The target is a putative quinol monooxygenase from Aquipuribacter.

Target sequence: MTDPSTAPAGPSQSVVLVVEFTARPDTVDELRERLLELTRLTRSEDGCLRYDLHTDAHDPLRLVFVEEWATAEAHAAHDRTPWVGSFREHRARLLAEDGLRRLDLARLEP

Starting nanobody, numbered sequentially: QVQLVESGGGLVQVGGSLRLSCVVSGSVIDYLSIGWYRQAPGKRREMVADILSSGKTFYAGSVKGRFTISRDNAKKTSYLQMNNVKPEDTGVYYCRLVSKGDYWGQGTQVTVSS

Folding the sequences together gives this model.
Amino acid sequence: MTDPSTAPAGPSQSVVLVVEFTARPDTVDELRERLLELTRLTRSEDGCLRYDLHTDAHDPLRLVFVEEWATAEAHAAHDRTPWVGSFREHRARLLAEDGLRRLDLARLEP
Amino acid sequence: QVQLVESGGGLVQVGGSLRLSCVVSGSVIDYLSIGWYRQAPGKRREMVADILSSGKTFYAGSVKGRFTISRDNAKKTSYLQMNNVKPEDTGVYYCRLVSKGDYWGQGTQVTVSS
Repeated sequence: MTDPSTAPAGPSQSVVLVVEFTARPDTVDELRERLLELTRLTRSEDGCLRYDLHTDAHDPLRLVFVEEWATAEAHAAHDRTPWVGSFREHRARLLAEDGLRRLDLARLEP
Repeated sequence: QVQLVESGGGLVQVGGSLRLSCVVSGSVIDYLSIGWYRQAPGKRREMVADILSSGKTFYAGSVKGRFTISRDNAKKTSYLQMNNVKPEDTGVYYCRLVSKGDYWGQGTQVTVSS
């Protein structure tokens, strides 16, 4: 009698992220506008289920994406797009020190 | 195929004005954003101005107040109005469009003479 499988749950589970950006006071308007442009481009990508930009209601320098991707591969393909590459060229000069934080979320409840 | 063609470069006197044009051709239905970059001799290519799909504009500090980027979507054209030019504005000017690809024109030379 052979063990049928010990593999984890299937690899096609959705990917949920929170990405936080902290701008400097003199760059926040530009960061916001560039992230809004990124939002429009990203929402057209295959496998993009959610790509929502927020500001912290109490900290106008903090901008936050809530993202959901159908698969890890869809999210990886997003990272390789020309518009993510272009944004990253601008990002370095727009963020405060240590101004990028990423949370990879694991759902606790269905 | 998306192509970008710059024009309007040339020789300009210090303090003078010049208008560059970038015509976008090909299948670009969503004309999202366009940027102007320049490369001076011996230097890296640098951003000069961007105009986003929202119409918002951003400029490098070295050109703010002197250069104006605009677009005419009906003509699929972006313009860079260069006023009060300085010797440090000399270089090759490129337009860039980021859409489903990252597209660059071949550049137009601007030379500021004293």

All structures and binding outcomes here are predictions, untested by experiment.

Q: What do S33G, L52R and G101L do to the starting nanobody?

A: They are expected to hurt badly, and the candidate cannot be reliably placed on the target. Binder S33 originally hydrogen-bonds to target E37, and binder L52 rests against target E33 and R34. Losing either may matter, but the mutations cannot be judged separately.

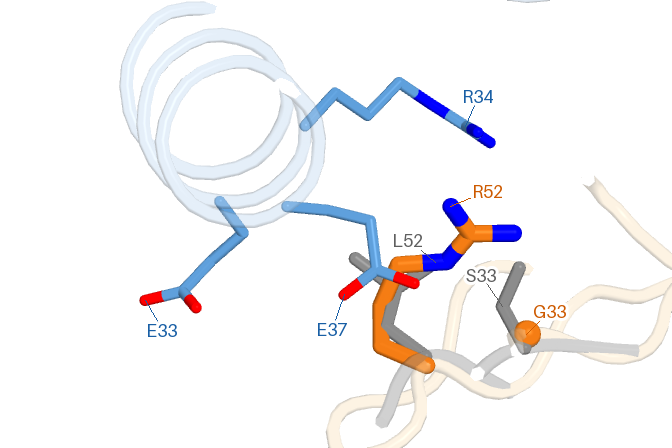
L52R and S33G are overlaid on the earlier pose near target E33, R34 and E37, with old side chains gray, new ones orange and target residues blue. These views use one predicted model apiece and draw its polar contacts as dashes; the text counts only contacts that most of the models share.

Q: How do D50G and F58N fare?

A: Computed binding goes down sharply, leaving no dependable pose. Glycine cannot keep the salt bridge to target R34, and asparagine lacks the ring that lies against target E30 and E33.

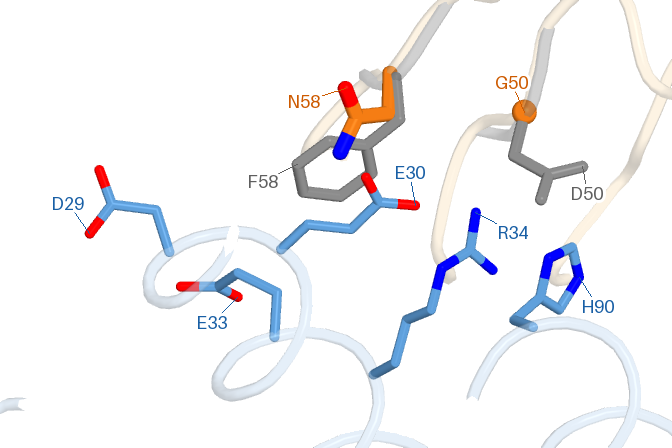
F58N and D50G are overlaid on the earlier pose near target E30, E33 and R34.

Q: What about S53R, F58R and G101V?

A: This candidate is expected to be a much weaker binder, with no convincing placement. Arginine might seem suited to the target's glutamates, but it may be too bulky to replace the serine that hydrogen-bonds to target E37 and R40.

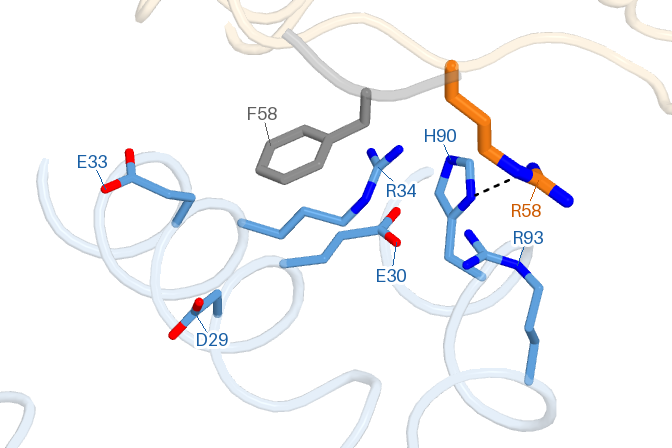
F58R appears with target E30, E33 and R34.

Q: What happens with S99M and K100L?

A: They are predicted to destabilize the complex greatly. Methionine reaches target E37, L38, L41 and W83, but binder V98 trades its packing against target P82, W83 and S86 for a backbone hydrogen bond to S86. The new contacts may come at the expense of the loop's fit.

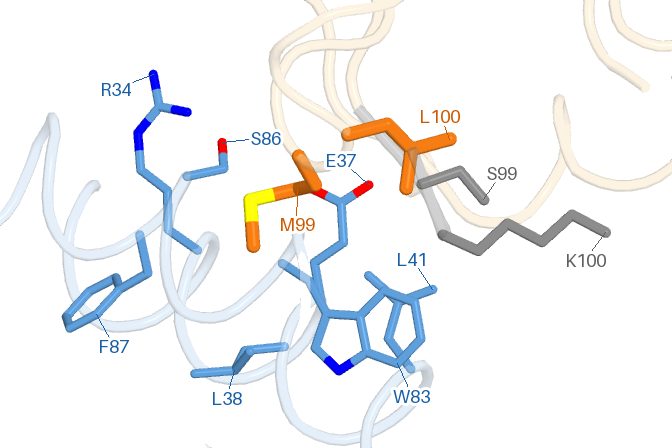
S99M and K100L appear near target L41, W83 and S86, with the old binder overlaid on the new pose.

Q: And S33A with F58D?

A: The pair is predicted to diminish binding severely, and no trustworthy pose emerges. Alanine lacks the hydroxyl that bonds to target E37, while aspartate would bring a like charge toward target E30 and E33.

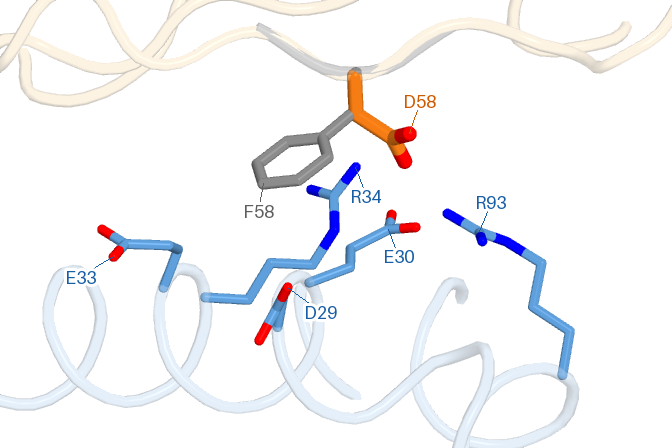
F58D is overlaid on the earlier pose beside target E30 and E33.

Q: How do F58K and G101A compare?

A: Computed binding goes far down. Lysine forms a salt bridge with target E30, but binder positions 56 and 58 lose contact with target E33, and binder S53 loses its bond to target E37. A complementary charge seems a poor substitute for the ring's broad surface.

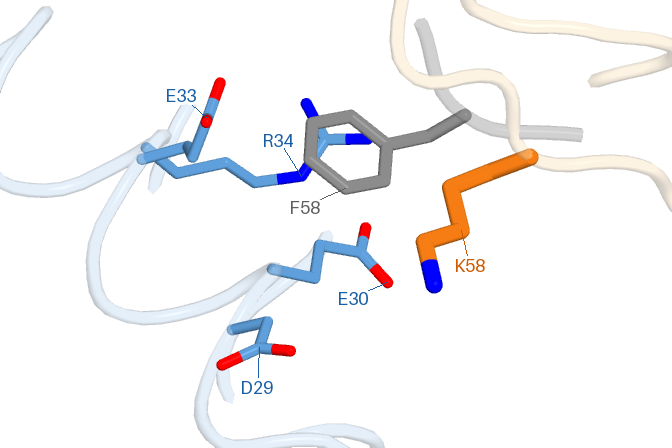
F58K is shown with target E30 and E33.

Q: What follows from S99V and D102G?

A: They are expected to hurt, so the starting nanobody remains the current lead. Both original residues only graze the target, yet the binder shifts. It gains contacts, including one with target W83, but its L32, L52 and V98 leave target L41, E33 and P82, respectively.

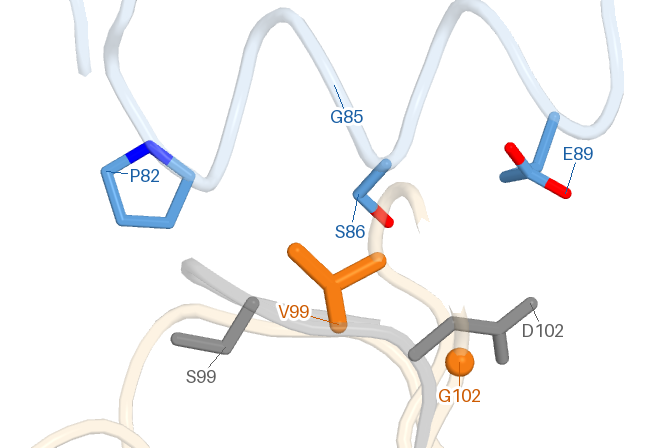
S99V and D102G appear near target P82, S86 and E89, with the old binder overlaid on the new pose.

Q: What is the effect of I34T, V98I and G101Q?

A: They are predicted to boost binding, and this candidate becomes the current lead. Isoleucine keeps valine's contacts with target P82, W83 and S86 while offering more nonpolar surface, and the other mutated residues have little or no contact. Binder L32 gains packing against target E37 and W83, and the backbone of binder Y31 bonds to target R40, suggesting a better overall fit.

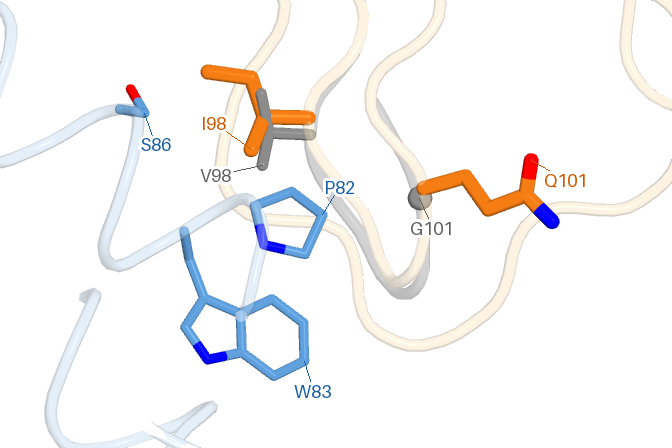
V98I and G101Q are shown with target P82, W83 and S86.

Q: How does the current lead respond to L52Y, R96E and D102Q?

A: Its computed binding drops steeply. Tyrosine keeps leucine's contact with target E37 but not with E33 or R34. Reversing the charge at binder position 96 also removes the salt bridge to target E89, another likely cost.

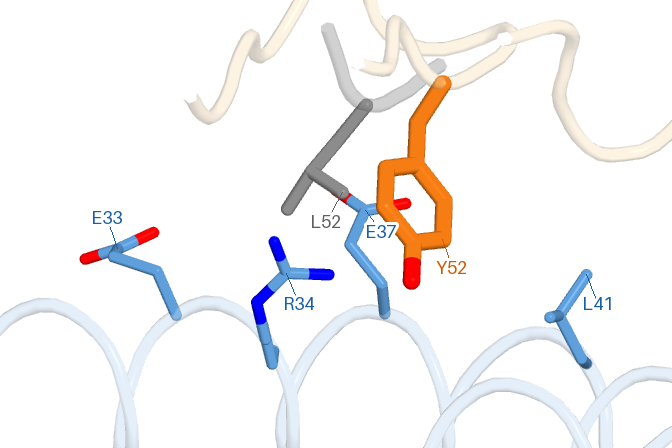
L52Y appears with target E33, R34 and E37.

Q: What do L52A and F58G do?

A: They are predicted to destabilize the complex severely, leaving its arrangement uncertain. Both strip away hydrophobic bulk that covers the target helix from E30 to E37, which probably helps seat the binder.

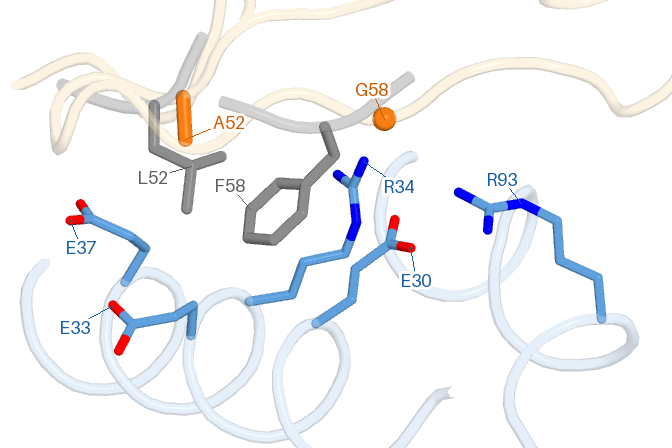
L52A and F58G appear with target E30, E33, R34 and E37.

Q: What about L32I, S54Y and S99D?

A: The result is expected to be a far weaker binder. Tyrosine meets target R40, but binder position 32 loses its packing against target E37, L41 and W83, and binder Y31 loses its backbone bond. Isoleucine branches closer to the backbone than leucine and may fit this spot poorly.

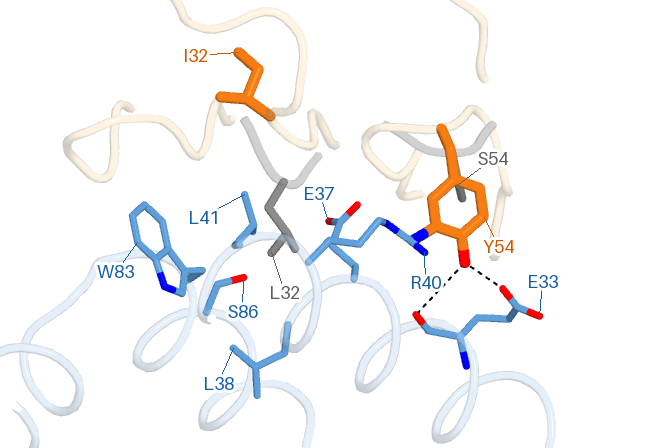
L32I and S54Y are shown with target E37, R40, L41 and W83.

Q: How do Y31I and K100R turn out?

A: They are expected to help, and both join the current lead. Binder position 31 still bonds to target R40 through its backbone, and position 100 still lies against target W83. Binder I98 actually loses touch with that tryptophan, so the contacts do not explain the gain.

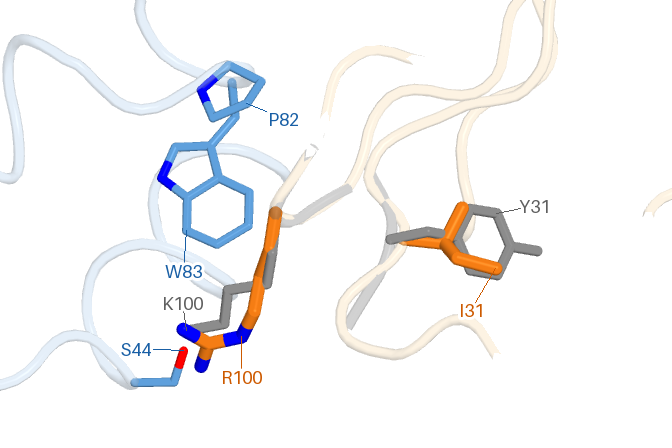
Y31I and K100R appear with target S44, P82 and W83.

Q: What comes of I29P and T57A?

A: They are predicted to stabilize the complex and are carried forward. Neither position holds a steady contact, but binder R100 now hydrogen-bonds to target S44, and binder D102 settles against target P82. The effect is probably indirect, perhaps through proline restricting the shape of CDR1.

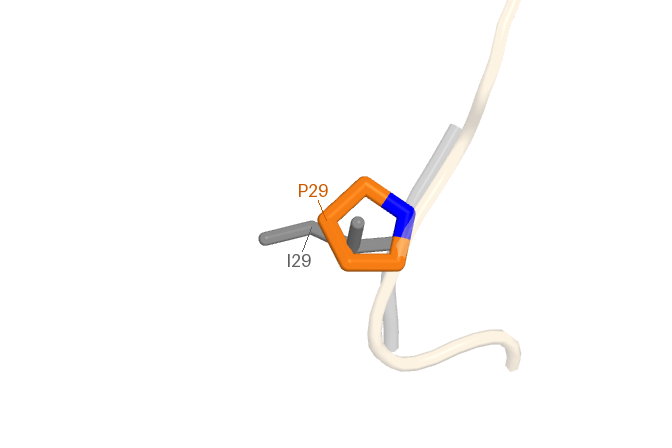
I29P is shown with no target residue near enough to draw.

Q: And S53Q with F58L?

A: Computed binding goes down markedly. Binder position 53 exchanges its hydrogen bond to target R40 for a backbone bond to target E37. Leucine still covers target E33 and R34 but misses E30, suggesting that reach matters alongside hydrophobicity.

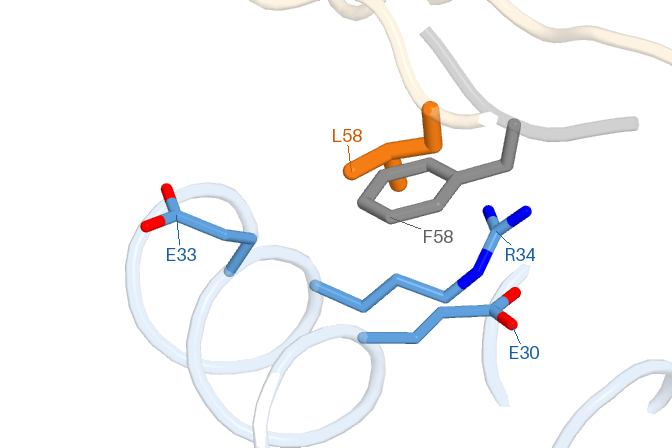
F58L is shown beside target E30, E33 and R34.

Q: What happens with S53D, R96H and S99R?

A: They are predicted to diminish binding greatly, despite some added contacts. Aspartate forms a salt bridge with target R40 but sits close to target E37, which probably repels it. The salt bridge to target E89 disappears, as does the backbone bond from binder I31.

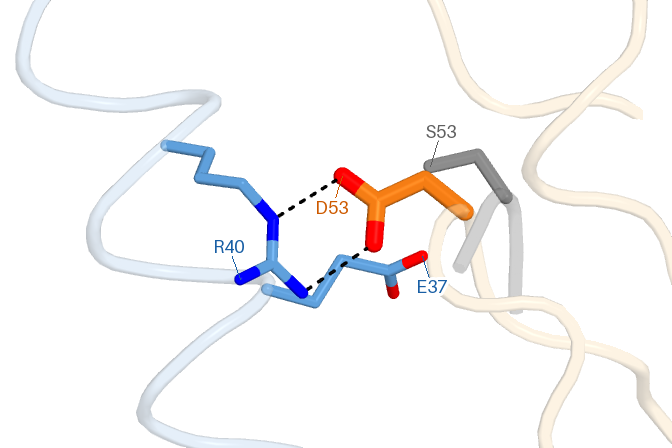
S53D appears with target E37 and R40.

Q: How do I31L and S53T fare?

A: This candidate is expected to be a weaker binder. Threonine hydrogen-bonds to both target E37 and R40, but binder position 31 loses its backbone bond, binder D30 leaves target W83, and binder L32 and S54 leave target E37. Those losses may outweigh the gains.

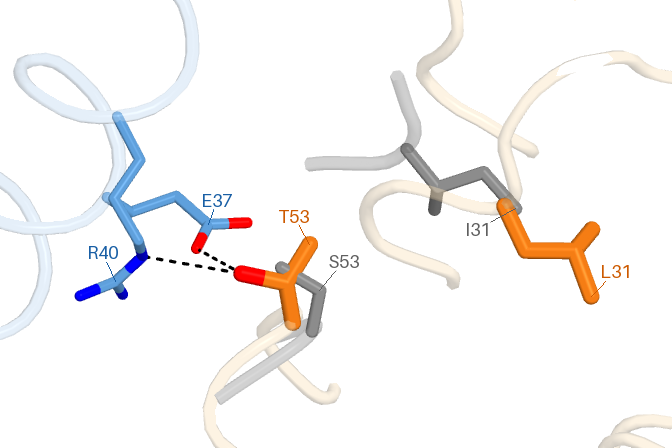
S53T and I31L are shown with target E37 and R40.

Q: Which candidate is best overall?

A: The one carrying I29P, Y31I, I34T, T57A, V98I, K100R and G101Q has a confidently modelled interface and is expected to be a much stronger binder than the start. Its mutations arrive in groups, so none earns individual credit.

Final sequence: QVQLVESGGGLVQVGGSLRLSCVVSGSVPDILSTGWYRQAPGKRREMVADILSSGKAFYAGSVKGRFTISRDNAKKTSYLQMNNVKPEDTGVYYCRLISRQDYWGQGTQVTVSS

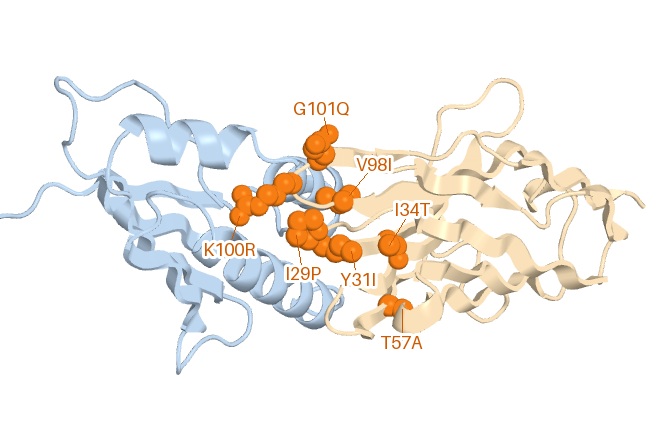
The final complex shows the target in pale blue, the binder in pale orange and the mutated side chains as orange spheres.

Q: What does this target want from a binder?

A: The predictions favor hydrophobic packing even along its charged helix, where long side chains offer nonpolar stems. Binder L52 and F58 together cover target E30, E33, R34 and E37, while binder L32 spans target E37, L41 and W83. Nearby, binder I98 supplies an aliphatic side chain for target P82 and S86, and the long binder R100 reaches both target W83 and S44.

They also favor specific polar partners: acidic binder D50 for target R34, basic binder R96 for target E89, and the small binder S53 and the backbone of binder I31 for target R40.

Every candidate that replaces binder L32, S33, D50, L52, S53, F58, R96 or S99 is predicted to bind less well, though always with other mutations present. The computed outcomes argue against swapping broad packing for a charge, enlarging binder S53 or S99, and adding a contact at the expense of its neighbors.